Interviewer: What chemical problem does this site on shikimate kinase pose for a nanobody?

Designer: The site, on an enzyme from the Terrabacteria group, is a strand edge flanked by helices and loops. A binder has to satisfy exposed backbone groups while accommodating both nonpolar and charged side chains. Every structure and outcome here reflects a computational prediction, not a laboratory measurement.

Interviewer: The target sequence is: MRIYLIGMPGSGKSTIGKKLAEKLNVNYIDLDDFIAERNMMFIEDIINQYGEQVFREKETEALMALTDFHGVVATGGGVVTVKKNKAIMDGVKVYLDTPIDTIKVRLENSFQRPLLKQTSLEELYDKRFLKYQDFADIIISNHDTVTACVERILKAIEVK

The starting nanobody is: EVQLVESGGGLVQAGGSLRLFCAASGFTYDDTASAWLRQAPGKRREWVADIFRGGRTNYADSVKDRFTISRDNAKNTVSLQMNSLKPEDTAIYFCARAEEVIIKSLLRLESGYDYWGQGTQVTVSS

Backbone model:
């Protein structure tokens, strides 16, 4: 019915989420895009102008606004830092468990965030790893192709 | 080829302690979750404890505060420290491992695990 993808920034939530929605013949929504649309502001501007706490409040409000949405929701990496979001995310929560070294390589291949600045990435992982596990109904290893990862998700959802 | 091998079983007096080990070999990934389950004579296999890659642990009520599951990533082993053993702890103890897919609602069931060891006997005498 409604499937949430959670996981670290750079874990592949958007790519996996779009392919998953395609295979299920359902709609796809990116939560951060939805937050931006609802507030008529870019996420960066919300955070810069009002701070992270206000952004998290708007993130929770956006989750509540999706109670009638049917499809795949790719969430921001920090959605799990607000404990009440667990209950508000009233659907199947899938944690994409992407190895930190794989995320580092993906970010190193980007011009914008080289992995040598990723001391904060490892810190972020250490802070959030147990929160992703706590939120998740299903934990999926994301170590190979998009197609293989999506097939593992499809199989796990069928069992659930 | 992948393999899980249990060790450390044996005969122990009630009130005693025993430590079980589960050595993993041939796996290309760290375990996402590992568990101990046990089967007493004439009974169904029951979940005892589990540990997630991040260190989170869960225990069956019957063993809580007496048993401790832990992981040594350097040795690729999962262990079960069993203290204050009772005759009703007598069983074959199996280690189990889930790698690529974890359905959390199934982790307390045999169907939640991809790989199994052959088991080690624990006998607790009165």
């Amino acid at each position: 019915m409604r499937i949430y993808l959670i996981g670290m920034p750079g874990s592949g939530k958007s790519t996996i989420g779009k392919k998953l929605a395609e295979k299920l013949n359902v709609n796809y929504i990116d939560l951060d895009d939805f937050i931006a649309e609802r507030n008529m502001m870019f996420i960066e501007d919300i955070i810069n102008q009002y701070g992270e706490q206000v952004f998290r409040e708007k993130e929770t409000e956006a989750l509540m606004a999706l109670t009638d949405f049917h499809g795949v929701v790719a969430t921001g990496g920090g959605v799990v830092t607000v404990k009440k979001n667990k209950a508000i995310m009233d659907g199947v929560k899938v944690y994409l468990d992407t190895p930190i070294d794989t995320i580092k390589v993906r970010l190193e291949n980007s011009f914008q965030r080289p992995l040598l600045k990723q001391t904060s990435l490892e810190e972020l992982y250490d802070k959030r790893f147990l929160k992703y596990q706590d939120f998740a109904d299903i934990i999926i290893s994301n170590h190979d192709t998009v197609t293989a990862c999506v097939e593992r998700i499809l199989k796990a959802i069928e069992v659930k | 080829e992948v393999q899980l091998v249990e060790s450390g079983g044996g005969l122990v007096q009630a009130g005693g302690s025993l430590r079980l080990f589960c050595a993993a070999s041939g796996f290309t990934y760290d375990d996402t979750a590992s568990a101990w389950l046990r089967q007493a004579p004439g009974k169904r296999r029951e979940w005892v404890a589990d540990i997630f890659r991040g260190g989170r642990t869960n225990y069956a009520d019957s063993v809580k505060d007496r048993f401790t599951i832990s992981r040594d990533n350097a040795k690729n082993t999962v262990s079960l420290q069993m203290n204050s053993l009772k005759p009703e702890d007598t069983a074959i103890y199996f280690c189990a491992r889930a790698e690529e897919v974890i359905i959390k609602s199934l982790l307390r069931l045999e169907s939640g695990y991809d790989y199994w060891g052959q088991g080690t006997q624990v006998t607790v005498s009165s």

Numbering runs sequentially along each chain, without an antibody scheme. With Val101Leu and Ile103Leu, does the nanobody bind more tightly or more loosely?

Designer: Far more loosely, by prediction. In the binder's CDR3 loop, Val101 rests against target Ile140 and Arg152, and Ile103 against target Ala156 and Val159. The double leucine variant has no reliable placement. Side-chain shape may matter here, though neither swap can be blamed alone. The start remains the parent, meaning the best design so far.

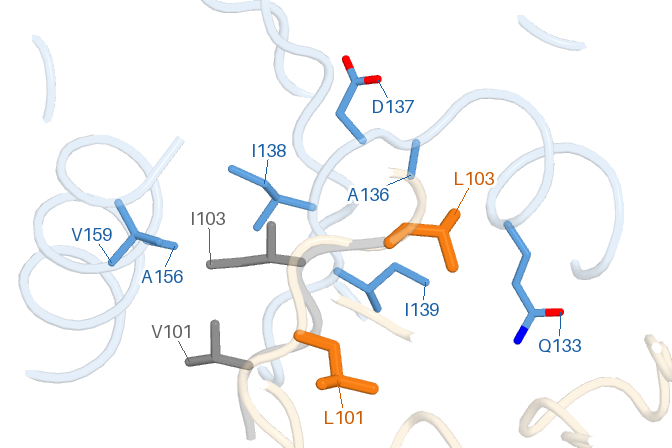
Val101Leu and Ile103Leu are overlaid on the parent's pose near target Ile139, Ala156 and Val159, with old side chains gray, new ones orange and target residues blue. Throughout, dashed lines are the polar contacts of just the one model drawn; the discussion ignores those that don't recur across predictions.

Interviewer: Do Arg56Lys and Ile102Val compromise recognition of the target?

Designer: No, predicted recognition improves, and both swaps carry forward. In CDR2, position 56 gives up its contact with target Leu130. Binder Val102 keeps the backbone hydrogen bond to target Ile139 and now packs against it, as does binder Thr32, while binder Arg53 gains a hydrogen bond to target Tyr125. The loops may seat better, but the credit belongs to the pair.

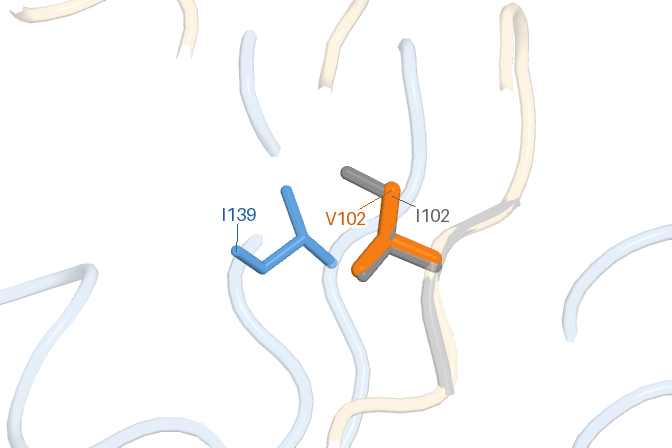
Ile102Val is shown beside target Ile139.

Interviewer: Any binding benefit from Ala33Val?

Designer: Yes, a large predicted benefit, so Val33 joins the parent. Neither residue at this CDR1 position touches the target consistently, so contacts don't explain the gain. Valine might steady the nanobody's own loops.

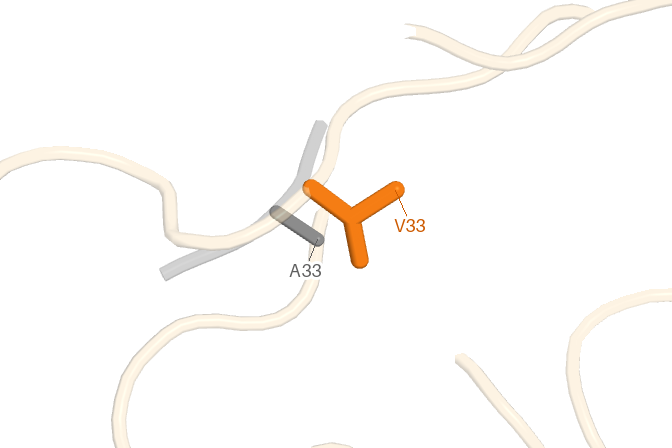
Ala33Val is shown with no target residue close enough to draw.

Interviewer: How would Tyr29Lys with Glu100Met change the interaction?

Designer: It would be expected to weaken it, so the parent stays. Position 29 in CDR1 trades packing against target His143 for a hydrogen bond to target Ser141. In CDR3, Met100 keeps the backbone bond to Ser141 and touches target Arg152, but lacks glutamate's hydrogen bond to His143. Either loss at that histidine could contribute.

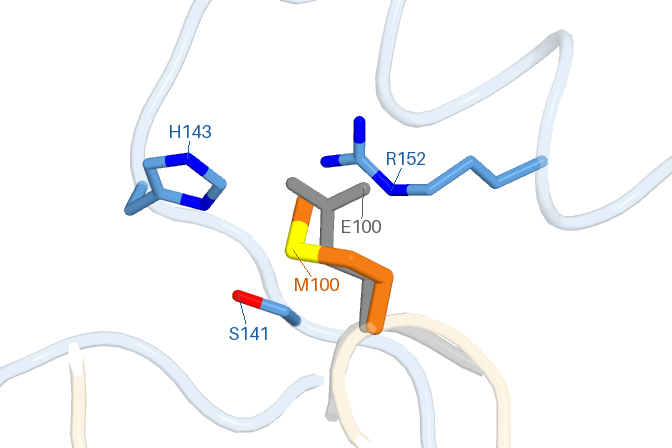
Glu100Met is shown with target Ser141, His143 and Arg152.

Interviewer: Is binding tighter or looser with Arg53Ile and Lys104Ile?

Designer: Much looser, as modelled. The parent's Arg53, in CDR2, forms a salt bridge with target Asp97 and lies against target Phe129. Its Lys104, in CDR3, hydrogen-bonds to the backbone of target Gln133, Asp134 and Ala136. Isoleucine side chains can make none of those polar links. The pose shifts, and binder Thr32 leaves target Ile139.

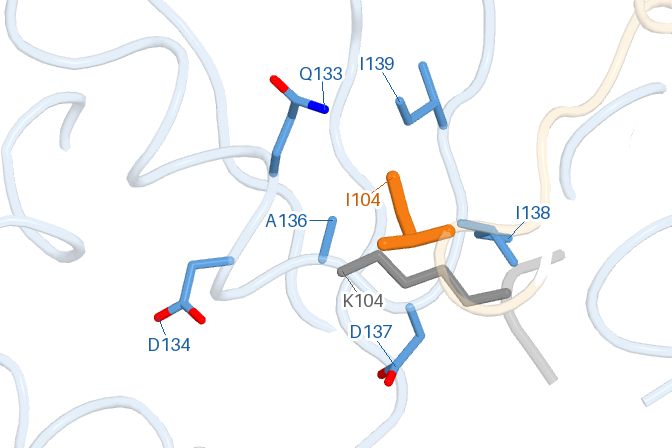
Lys104Ile is shown with target Gln133, Asp134, Ala136, Asp137 and Ile139.

Interviewer: Does Val102Phe compromise recognition?

Designer: Yes, severely, in the prediction. Phe102 keeps the backbone bond to target Ile139 and leans on that residue, but binder Phe52 loses its own contact there. Binder Lys104 also loses its bond to target Gln133 and sits near the like-charged target Lys86. The ring seems to crowd its neighbours.

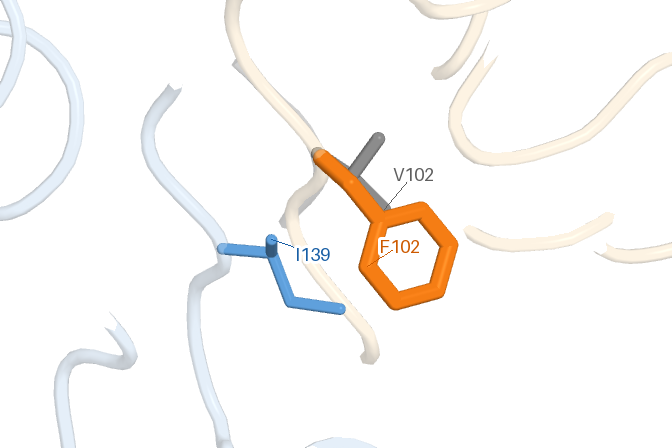
Val102Phe is shown beside target Ile139.

Interviewer: Any benefit from Glu100His with Val102Lys?

Designer: None, the pair is a major predicted liability. In the parent, these positions pair with the backbone of target Ser141 and Ile139, whereas the variant has no dependable pose. Disturbed strand pairing is plausible, but this trial cannot separate the swaps.

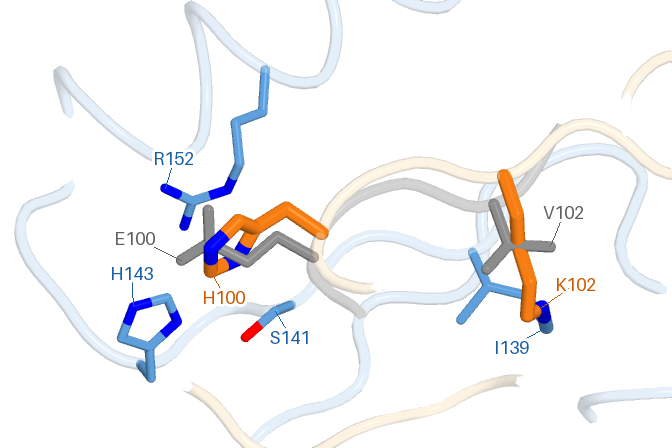
Glu100His and Val102Lys are shown with target Ile139, Ser141, His143 and Arg152.

Interviewer: How would Thr32Tyr change the interaction?

Designer: It is predicted to weaken it greatly. The small CDR1 threonine sits against target Ile139, and with tyrosine the binder's placement becomes uncertain. There may be too little room for an aromatic ring.

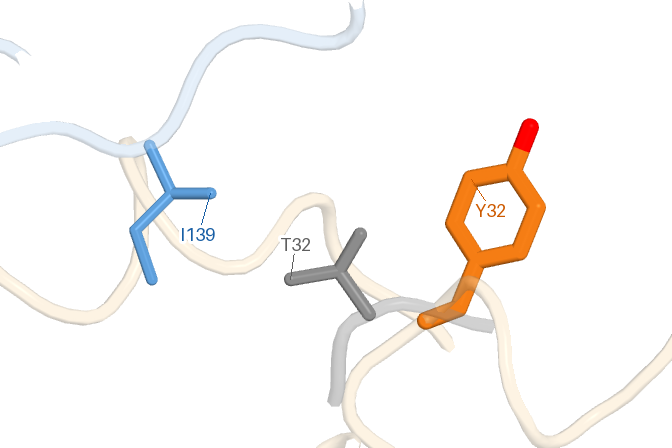
Thr32Tyr is overlaid on the parent's pose beside target Ile139.

Interviewer: Does the Arg53His variant bind more tightly or more loosely?

Designer: Far more loosely, by prediction, and no trustworthy pose emerges. Histidine is shorter than arginine and mostly neutral, so it probably cannot replace the salt bridge to target Asp97.

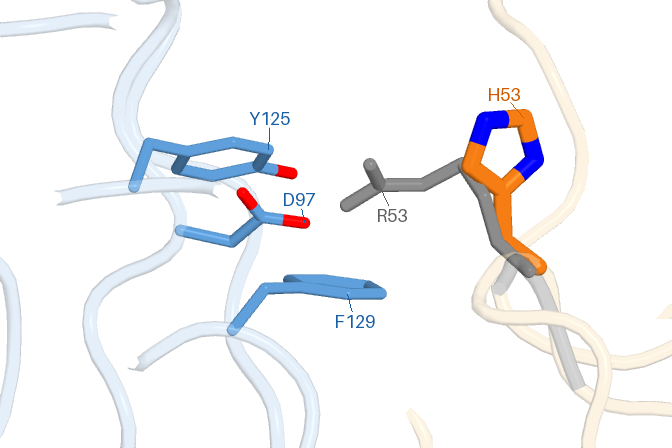
Arg53His is overlaid on the parent's pose near target Asp97, Tyr125 and Phe129.

Interviewer: Does Arg53Glu compromise recognition?

Designer: Yes, computed recognition falls sharply. Glutamate still touches target Phe129, but the salt bridge to target Asp97 and the backbone hydrogen bond with target Gln133 disappear. Packing alone appears insufficient, and an acid is a poor partner for aspartate.

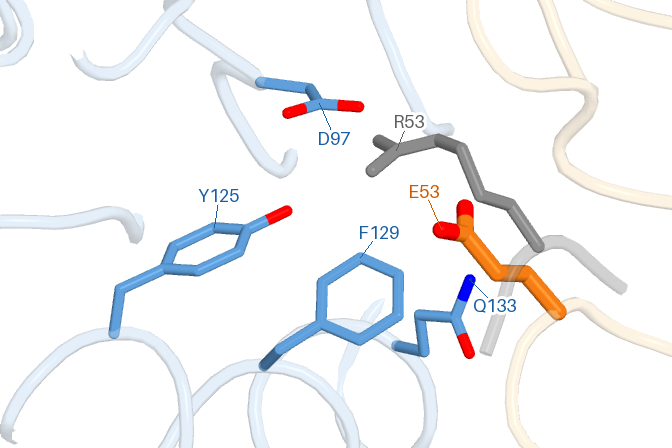
Arg53Glu is shown with target Asp97, Tyr125, Phe129 and Gln133.

Interviewer: Any binding benefit from Arg53Met with Lys104Ala?

Designer: None, they carry a heavy predicted cost. The salt bridge to target Asp97 goes, along with lysine's three side-chain hydrogen bonds. The binder shifts and makes new contacts through CDR2, but its Tyr29 leaves target His143, its Thr32 leaves target Ile139, and its Glu100 unpairs from target Ser141. The new contacts apparently don't compensate.

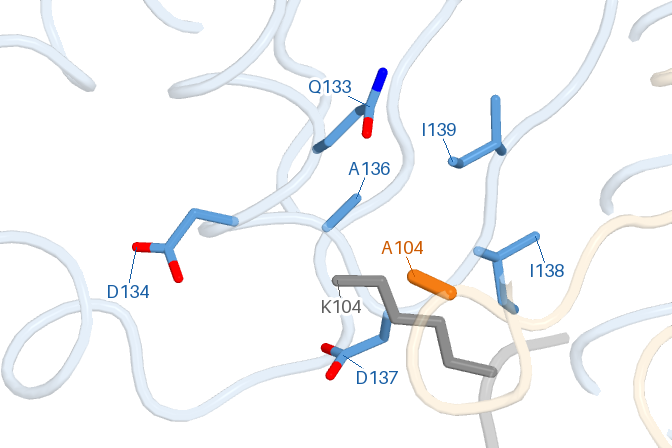
Lys104Ala is shown with target Gln133, Asp134, Ala136, Asp137 and Ile139.

Interviewer: How would Arg53His and Val102Phe together change the interaction?

Designer: They would be expected to weaken it greatly. Each is already unfavorable alone, and together they give no credible pose. Nothing suggests that a change near target Asp97 offsets added bulk near target Ile139.

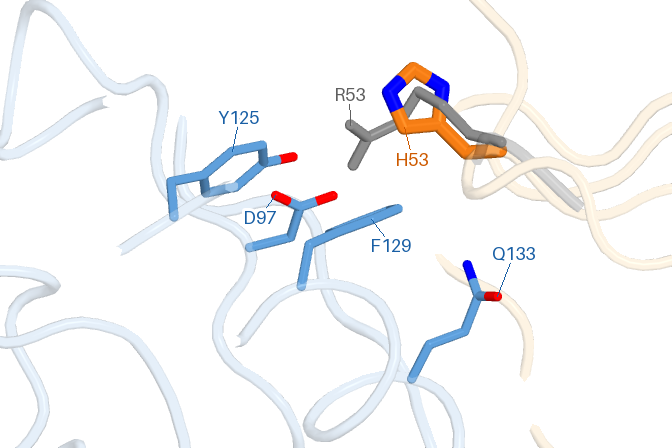
Arg53His is overlaid on the parent's pose near target Asp97, Tyr125, Phe129 and Gln133.

Interviewer: Is binding tighter or looser with Val102Lys alone?

Designer: Much looser, as computed, with no reliable placement. Lysine could in principle make the same backbone bond to target Ile139, so its long, charged side chain is the likely difficulty beside that nonpolar residue. This swap could suffice to explain the earlier result with Glu100His.

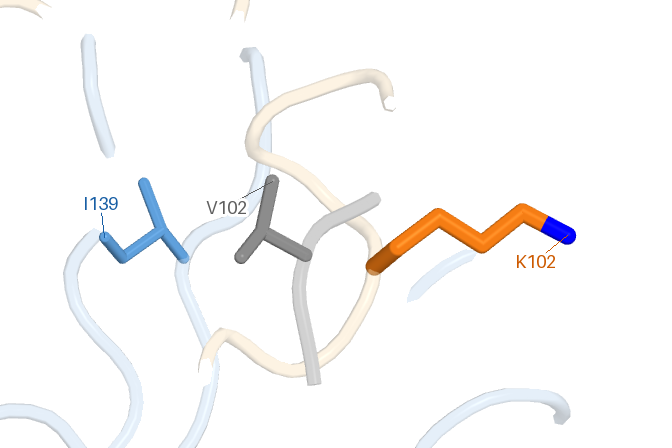
Val102Lys is overlaid on the parent's pose beside target Ile139.

Interviewer: Do Tyr29Gln and Leu109Gln compromise recognition?

Designer: No, modelled recognition improves, and both enter the parent. Gln29 preserves the packing against target His143 and adds a hydrogen bond to it, as suits an amide beside an imidazole. Position 109 in CDR3 has no persistent target contact before or after. The new bond is a plausible explanation, but neither swap is tested alone.

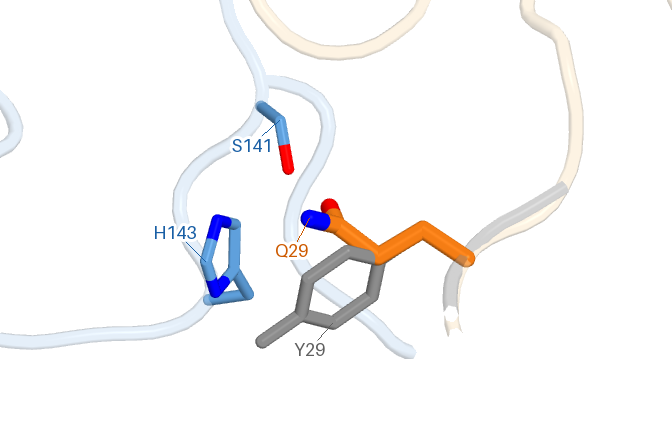
Tyr29Gln is shown with target Ser141 and His143.

Interviewer: Any benefit from Val101Met with Lys104Arg?

Designer: None, predicted binding is far poorer. Met101 stays on target Ile140 but exchanges target Arg152 for Lys155 and Ala156. Arg104 bonds to the backbone of target Gln133 and Ala136 but misses Asp134. Binder Glu100 is no longer close to the like-charged target Asp144, yet any relief seems outweighed.

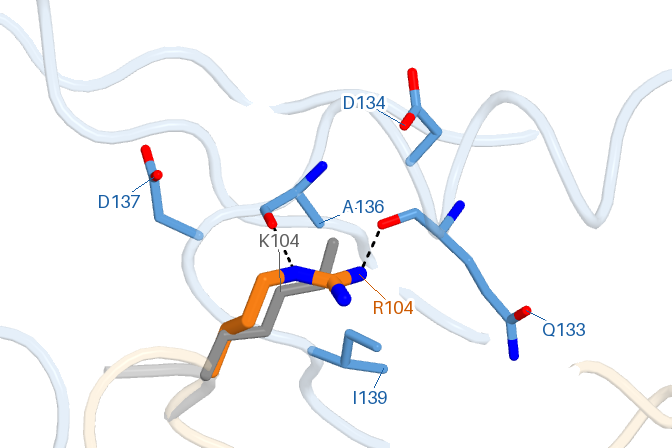
Lys104Arg is shown with target Gln133, Asp134, Ala136 and Asp137.

Interviewer: How would Gln29Phe change the interaction?

Designer: It would weaken it greatly, according to the prediction. Phenylalanine still touches target His143 but cannot supply the hydrogen bond, and binder Lys104 loses its packing against target Ala136. This single swap supports a role for glutamine's polar tip.

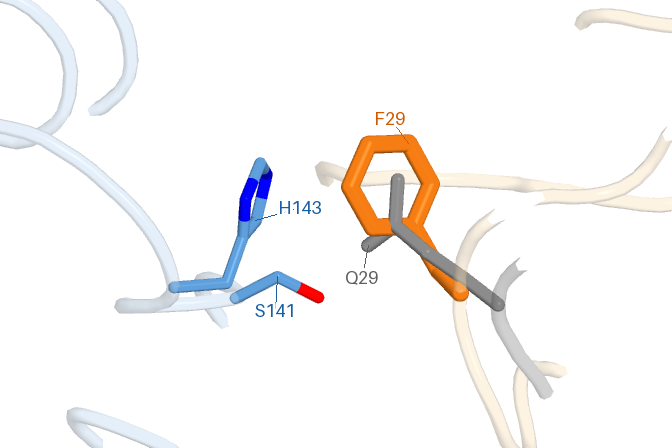
Gln29Phe is shown with target Ser141 and His143.

Interviewer: Do Gln29Asn and Lys104Arg make binding tighter or looser?

Designer: Looser, as modelled. Asparagine, one carbon shorter, only grazes target His143, and Arg104 again misses the backbone of target Asp134. Reach may matter at 29, and lysine's compact ammonium group may fit the carbonyls better than a flat guanidinium, but their shares are unresolved.

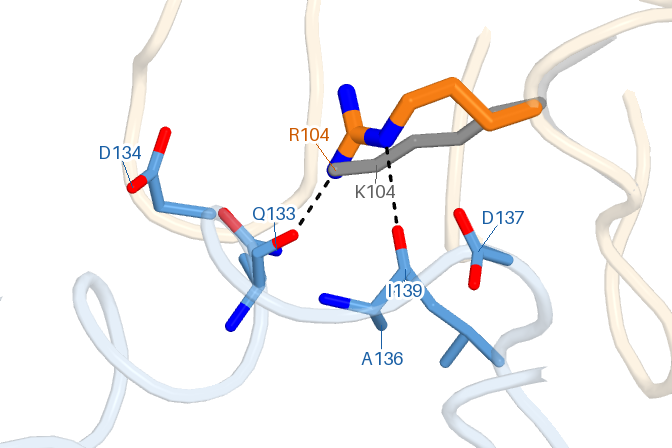
Lys104Arg is shown near target Gln133, Asp134, Ala136, Asp137 and Ile139.

Interviewer: Do Gln29Tyr and Thr32Leu compromise recognition?

Designer: Yes, predicted recognition declines. Tyr29 contacts target His143 without the hydrogen bond, while Leu32 still meets target Ile139. Binder Val102 gains packing on Ile139, and binder Glu100 loses packing on target Ser141. The missing bond may contribute, though leucine's bulk could too.

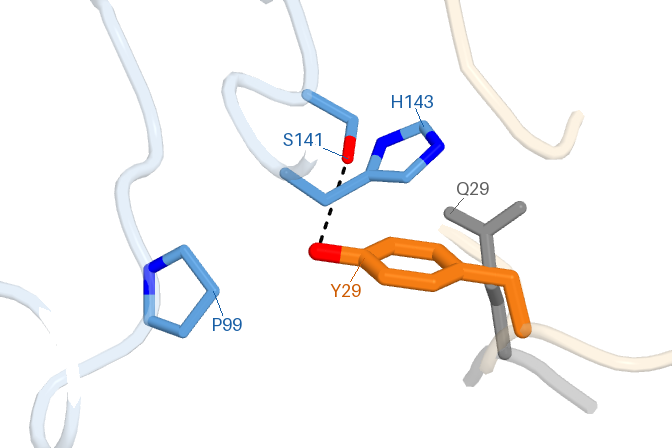
Gln29Tyr is shown with target Pro99, Ser141 and His143.

Interviewer: Which design is best overall?

Designer: The one carrying Tyr29Gln, Ala33Val, Arg56Lys, Ile102Val and Leu109Gln. It is predicted to bind far better than the start, with a confidently modelled interface. Its sequence is: EVQLVESGGGLVQAGGSLRLFCAASGFTQDDTVSAWLRQAPGKRREWVADIFRGGKTNYADSVKDRFTISRDNAKNTVSLQMNSLKPEDTAIYFCARAEEVVIKSLLRQESGYDYWGQGTQVTVSS

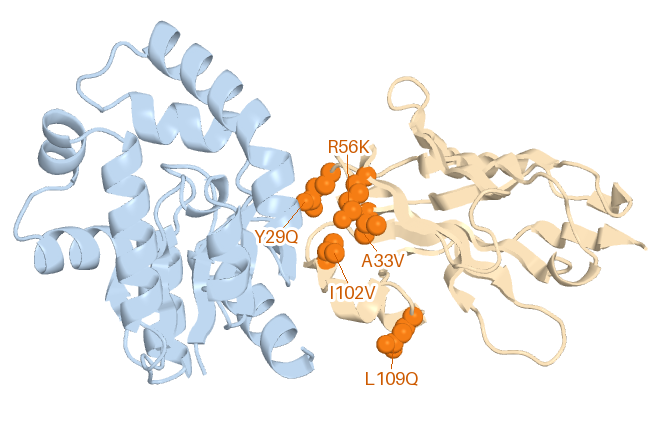
The final complex shows the target in pale blue and the binder in pale orange, with side chains that differ from the start as orange spheres.

Interviewer: What does this target want from a binder?

Designer: The predictions favor a CDR3 running along the target's strand edge, with binder Glu100, Val102 and Lys104 pairing backbone to backbone with target Ser141, Ile139 and Asp137. Between them, the branched, nonpolar Val101 and Ile103 cover target Ile140 and the neighbouring helix.

They also favor well-matched polar side chains around that strand: arginine at 53 for target Asp97, lysine at 104 for the backbone carbonyls, and glutamine at 29 for target His143. In the final design, binder Glu100 bonds to His143 too and forms a salt bridge with target Arg152. Compact residues suit binder positions 32 and 102, which share target Ile139 with binder Phe52, and valine is preferred at 33 despite having no steady contact.

The predictions argue against an aromatic ring at 32, bulk or positive charge at 102, phenylalanine at 29, and giving up the positive charge at 53. Replacements at 100, 101, 103 and 104 also fare poorly, though that evidence comes only from paired swaps.